Side-chain replacements in a minibinder against serine O-acetyltransferase

Target, serine O-acetyltransferase from Arthrobacter (possibly a single domain): MGRPHIQLILVLFRLAQQNRRKHGIVYRALDPFFSLAYRLPSLFLCGIDIPVSTRIGPRLSIHHGLGVVVNAKTVIGSDVTIRQGVTLGNKAGGAAPVLGDAVEIGASALVIGAVEIGSQAVVGAGAVVTKSVRSCATVVGNPARELRREDTRRISEQSDKRE

Starting binder, 88 residues: GPSDMKEIKEKIKVDGEEIDAEILINKNSVYVLFPDLRRVSFPAKARKEVYKNKDAKLKPTVDEDSNFSEEDLEEITKVVVEVLRKLQ

The site consists mostly of target loops. In the starting design, binder M5 and Y31 rest on target V98, while binder loop residues 26 to 29 gather around target E116. Binder L33 lies against target R55 and V75, and binder L37 meets target Q17 and S53. All structures and binding outcomes here are computed, not measured. Each step makes replacements in the baseline, the best binder so far, and is compared with it.

1. Problem: If L37→H were built, would it be expected to outbind the baseline? Solution: Probably not; it is predicted to fall short. Leucine sits against target Q17 and S53, whereas the histidine variant cannot be placed reliably on the target. A rigid, polar ring may fit this spot poorly. L37 stays.

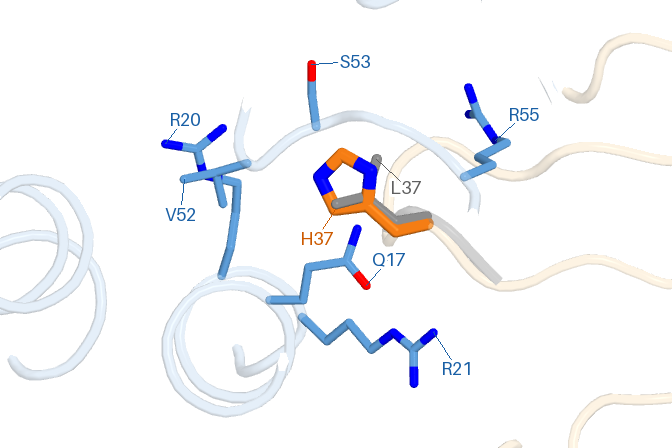
L37→H overlaid on the baseline pose near target Q17 and S53, with the old side chain gray, the new one orange and target residues blue. Dashes in these pictures mark polar contacts in a single prediction; the text goes by what most predictions agree on, which may be fewer bonds.

2. Problem: Would you expect R39→P to loosen the binder's hold? Solution: Yes, the predicted hold loosens. R39 only grazes target G57, I76, G77 and S78, and the variant's position is uncertain. Proline lacks a backbone NH and may distort the binder strand here. It is not kept.

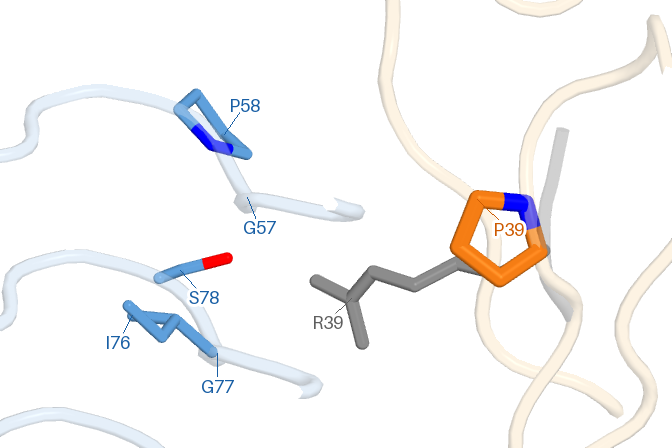
R39→P overlaid on the baseline pose near target G57, I76, G77 and S78.

3. Problem: How does predicted binding shift, if at all, with L33→K? Solution: It is computed to shift downward. Leucine lies against target R55 and V75; with lysine, no dependable arrangement emerges. A positive charge probably sits badly between an arginine and a nonpolar valine. L33 stays.

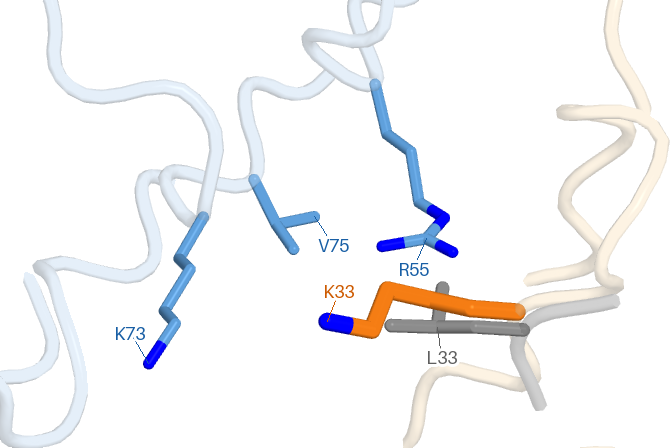
L33→K with target R55, K73 and V75.

4. Problem: Does M5→F undermine what the baseline does well? Solution: No, it is predicted to build on it. Phenylalanine keeps methionine's contacts with target V98 and A114 and also reaches E116, suggesting that a broad ring covers this patch better. Binder N26 and Y31 gain hydrogen bonds to target E116, while the backbones of binder K27 and N28 lose theirs. Binder D4 adds a backbone hydrogen bond to target A114. F5 enters the baseline.

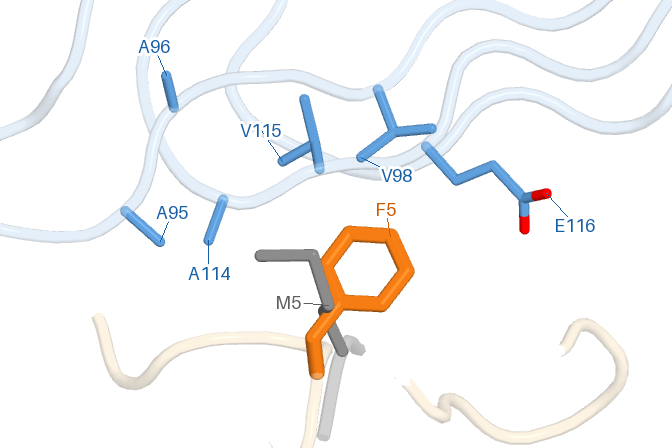
M5→F with target V98, A114 and E116.

5. Problem: Would an L37→I variant be expected to beat the baseline? Solution: No, it is predicted to fall far short. Leucine now touches target Q17, S53 and R55, but the variant finds no convincing placement. Isoleucine is similarly hydrophobic, so its branching next to the backbone may be the trouble. L37 stays.

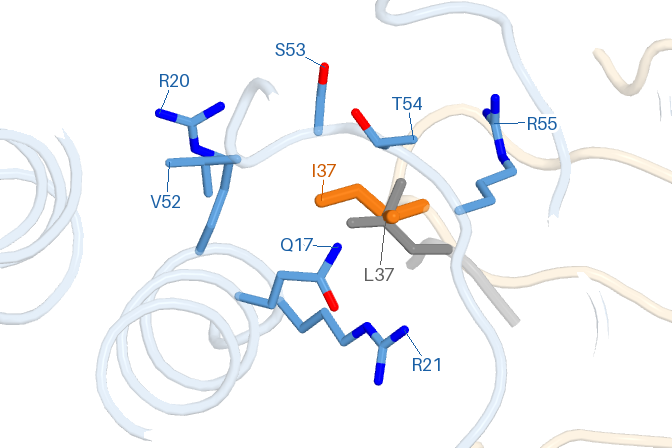
L37→I with target Q17, S53 and R55.

6. Problem: Should we expect F5→M/L24→M to weaken the grip on the target? Solution: Yes, the modelled grip weakens greatly. F5 covers target V98, A114 and E116, while binder L24 just brushes that valine. The variant's contacts cannot be assigned. Step 4 suggests that losing the ring contributes, but the share due to L24→M is unknown. Neither replacement is kept.

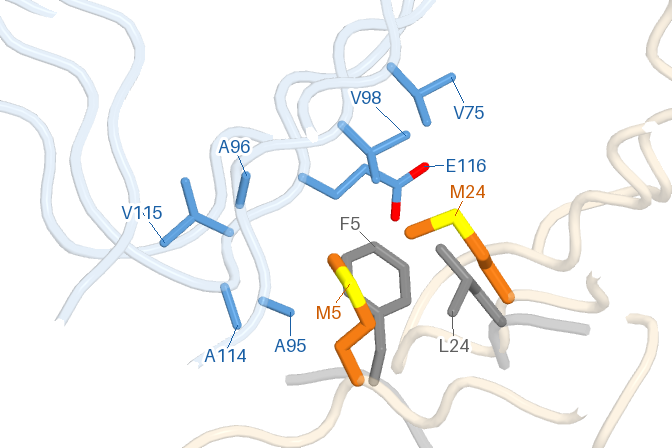
F5→M/L24→M with target V75, V98, A114 and E116.

7. Problem: Does D4→L move binding in either direction? Solution: Predicted binding moves down. Aspartate hydrogen-bonds to target S132 and, backbone to backbone, to A114. The variant has no trustworthy placement, but leucine's side chain cannot form hydrogen bonds, which may explain the decline. D4 stays.

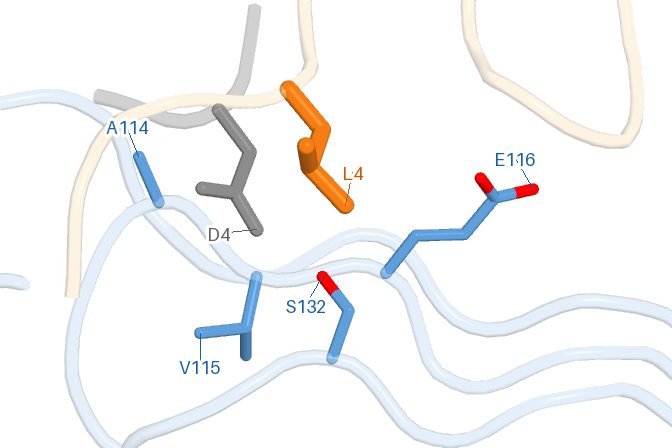
D4→L with target A114 and S132.

8. Problem: Does S29→E/F34→D undercut the baseline? Solution: Yes, predicted binding suffers severely. S29 hydrogen-bonds to target E116, and the backbone of F34 to target R55; the variant's position is unresolved. Glutamate could repel target E116, and aspartate could destabilize the binder strand, but the effects cannot be separated. Both are dropped.

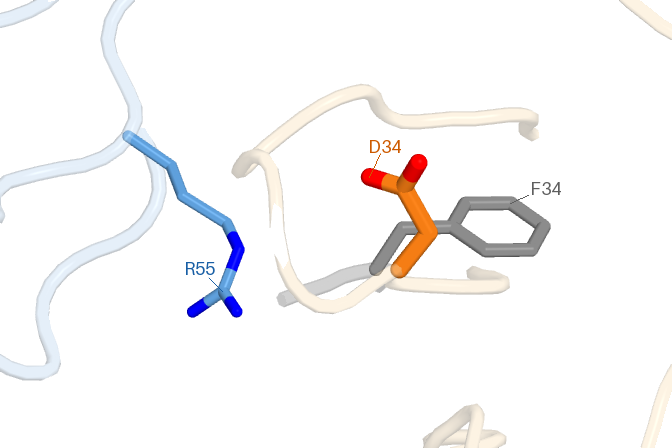
F34→D overlaid on the baseline pose beside target R55.

9. Problem: If F5→V were made, would you expect it to bind better than the baseline? Solution: Probably not; it is predicted to bind less well. Valine touches target V98 and V115 but gives up the ring's contacts with A114 and E116. Binder N26 and Y31 also lose their hydrogen bonds to target E116. Valine seems too small to span the patch, and F5 stays.

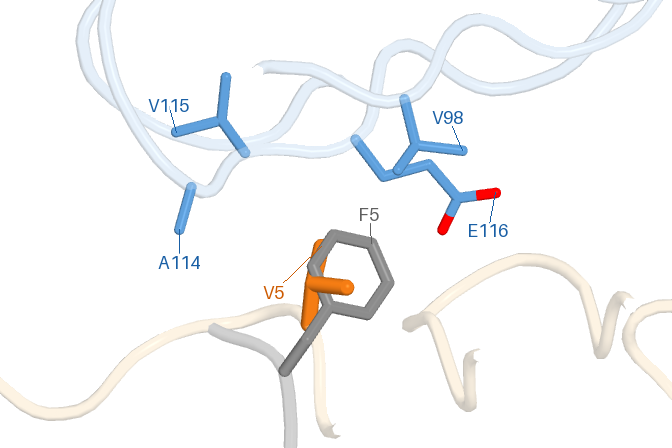
F5→V with target V98, A114, V115 and E116.

10. Problem: Would you expect N26→A/R39→Q to loosen the hold? Solution: No, the computed hold tightens. Position 26 trades a hydrogen bond with target E116 for simple packing. Binder K27 and N28 gain hydrogen bonds to that glutamate, while binder S29 loses one. R39, which by now touches target G77 and forms a salt bridge with D101, gives way to a glutamine that hydrogen-bonds to the backbone of target I76. Either a better seated loop or this new bond could be responsible. Both replacements join the baseline.

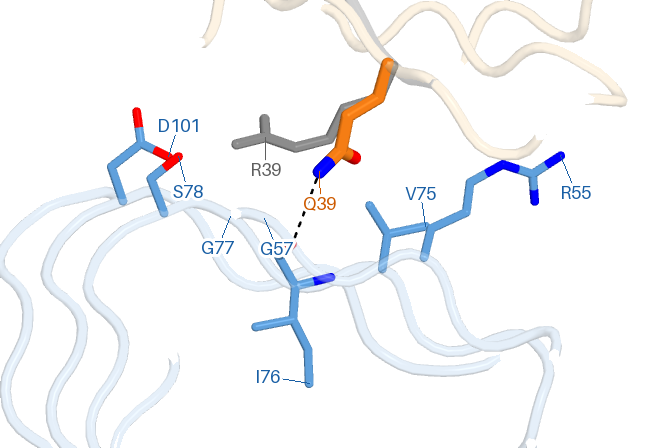
R39→Q with target I76, G77 and D101.

11. Problem: What happens to predicted binding with F34→Y/L37→R? Solution: It is computed to fall sharply. In the baseline, the F34 backbone bonds to target R55, and L37 rests on target Q17, S53 and R55. The variant cannot be positioned with confidence. The new arginine may repel target R55, though tyrosine's added hydroxyl could also matter. Neither is kept.

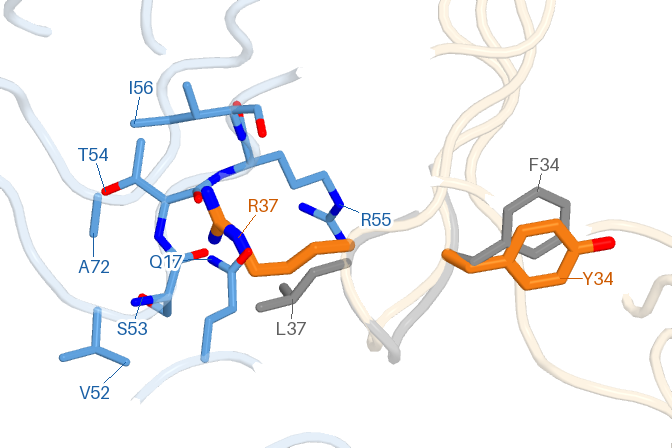
F34→Y/L37→R overlaid on the baseline pose near target Q17, S53 and R55.

12. Problem: Does N28→Y undermine what the baseline has achieved? Solution: No, it improves predicted binding. Asparagine's side chain hydrogen-bonds to target E116, S135 and the backbone of V133. Tyrosine gives these up, keeps the bond from its own backbone to E116, and lies across target E116, S132, V133 and R134. Binder S29 regains its bond to target E116, although binder D4 loses its bond to target A114. Broad aromatic contact appears to outweigh the lost polar links. Y28 is carried forward.

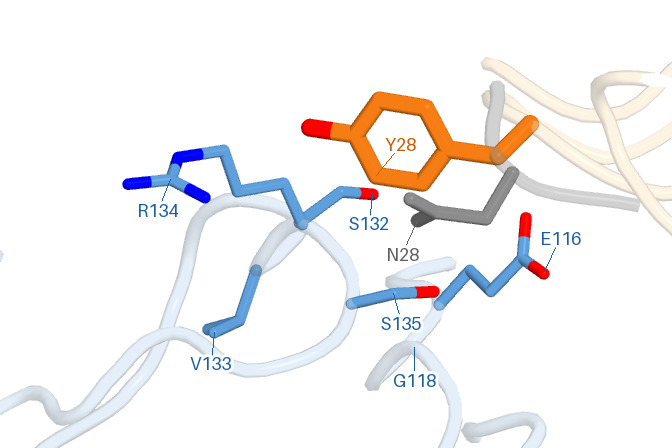
N28→Y with target E116, S132, V133, R134 and S135.

13. Problem: Assuming L33→E were built, would it be expected to surpass the baseline? Solution: No, its predicted binding is far weaker. Leucine contacts target R55 and V75, while the glutamate variant yields no reliable complex, despite a charge complementary to arginine. Together with step 3, this suggests that the spot prefers nonpolar packing to either charge. L33 stays.

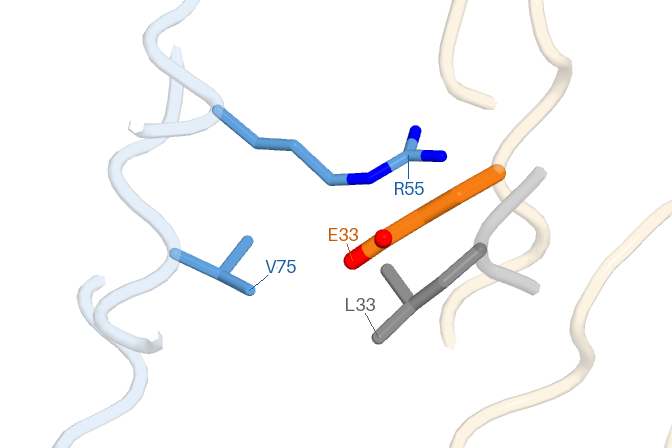
L33→E with target R55 and V75.

14. Problem: Is A44→E/T61→K expected to slacken the binder's grip? Solution: No, the predicted grip tightens. Threonine scarcely reaches target D101, whereas the longer, positive lysine lies against it, forms a salt bridge with it and hydrogen-bonds to target S78. Position 44, in a binder helix, has no consistent target contact before or after. The lysine offers a plausible explanation, but neither replacement is tested alone. Both enter the baseline.

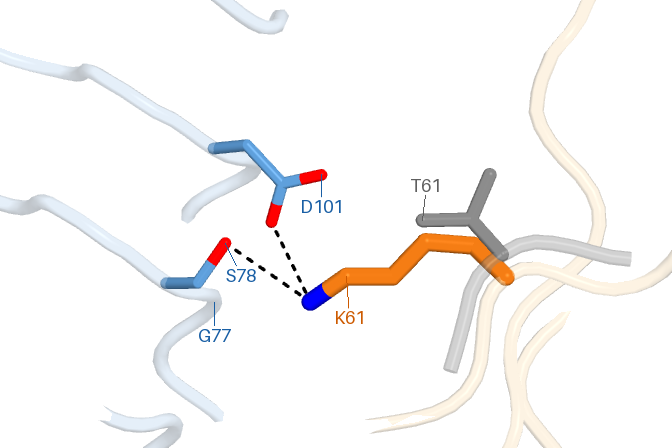
T61→K with target G77, S78 and D101.

15. Problem: How, if at all, does Y31→F/L33→M shift binding? Solution: Predicted binding shifts far downward. Phenylalanine keeps tyrosine's contacts with target V75 and V98, while methionine keeps leucine's contact with target R55 but loses V75. Poorer packing or the missing hydroxyl may contribute, though these modest changes hardly explain so large a drop. Both are discarded.

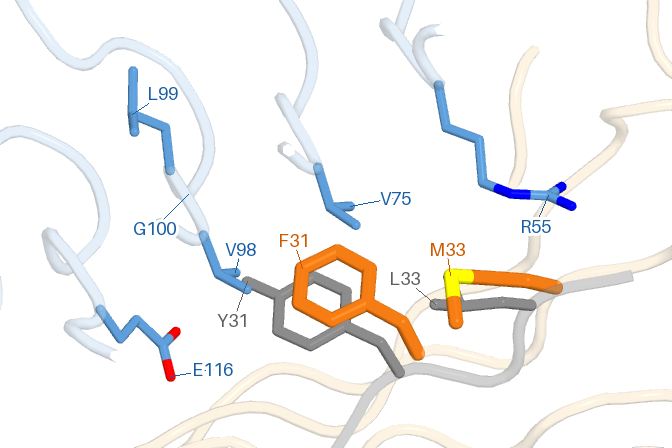
Y31→F/L33→M with target R55, V75 and V98.

16. Problem: Does L37→G/E64→A erode what the baseline does well? Solution: No, it is predicted to roughly keep pace. Glycine loses leucine's contacts with target Q17, S53 and R55 and only skims R21. Alanine loses glutamate's contact with target P58 and its salt bridge to R59. The binder F34 bond to target R55 also goes. Gains elsewhere may compensate: binder E22 pairs with target R55, binder L24 meets target V98, and binder Y31 meets target E116. The baseline is unchanged.

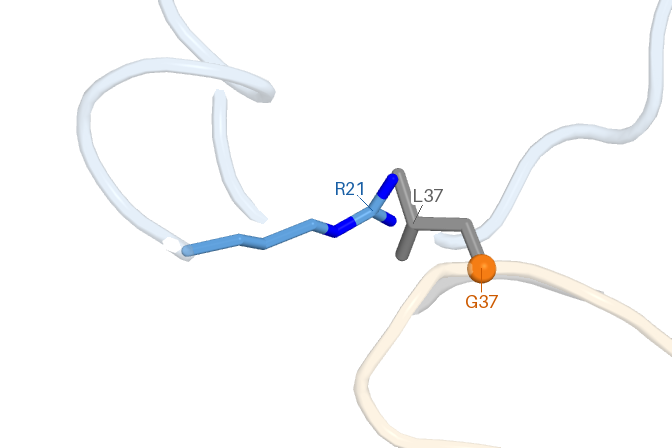
L37→G near target R21, with the baseline binder overlaid on the variant's pose.

17. Problem: Would D36→A/L37→M, once built, be expected to outbind the baseline? Solution: Probably not; it is predicted to fall short. Alanine preserves aspartate's packing and backbone hydrogen bond with target R21. Methionine keeps target Q17 and S53 and adds R20 and R21, but leaves R55. Binder R38 and D65 gain polar links to target R55 and R21, respectively, while binder Q39 and D63 lose target I76 and P58. The contacts give no clear reason for the decline. Neither replacement is kept.

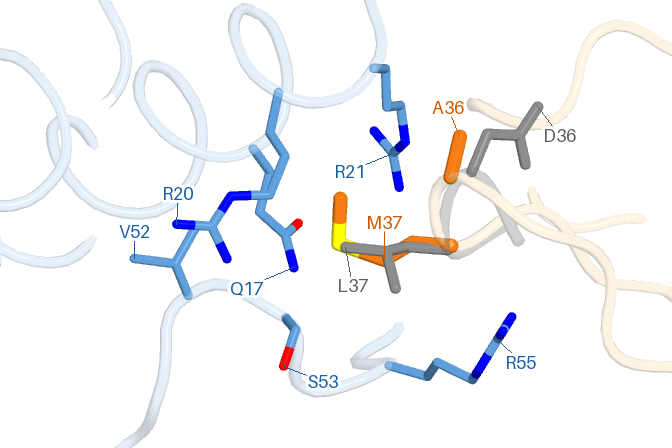
D36→A/L37→M with target Q17, R20, R21, S53 and R55.

The best design comes from step 14. It carries M5→F/N26→A/N28→Y/R39→Q/A44→E/T61→K, has a confidently modelled interface, and is predicted to bind far better than the starting binder.

Final sequence: GPSDFKEIKEKIKVDGEEIDAEILIAKYSVYVLFPDLRQVSFPEKARKEVYKNKDAKLKPKVDEDSNFSEEDLEEITKVVVEVLRKLQ

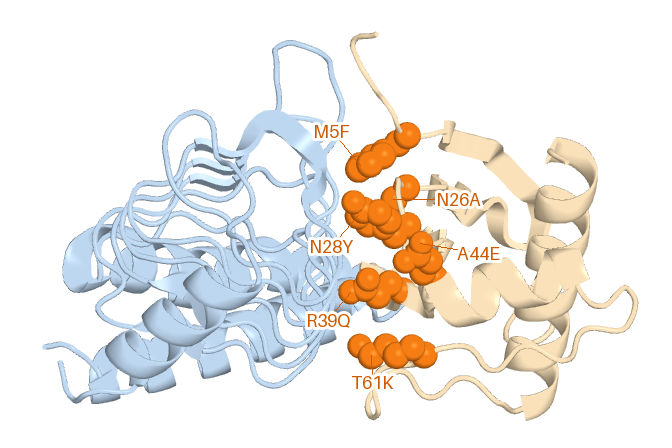
The final complex, with the target pale blue, the binder pale orange and side chains that differ from the start as orange spheres.

Against this target, the predictions favor aromatic rings at two binder loop positions: phenylalanine at 5, over target V98 and A114 to E116, and tyrosine at 28, along target S132 to R134. The binder backbone at 27 to 29 and the S29 hydroxyl hold target E116. Binder Y31 and L33 cover target V75, with leucine preferred at 33 over either charge. Glutamine at 39, bonding to the backbone of target I76, and lysine at 61, pairing with target D101, are favored alongside binder A26 and E44, respectively.

The predictions argue against valine or methionine at binder position 5, leucine at 4, proline at 39 and a charged side chain at 33. At 37 they prefer leucine to histidine or isoleucine, yet glycine keeps pace when paired with A64, so avoiding an ill-fitting side chain there may matter more than filling the space.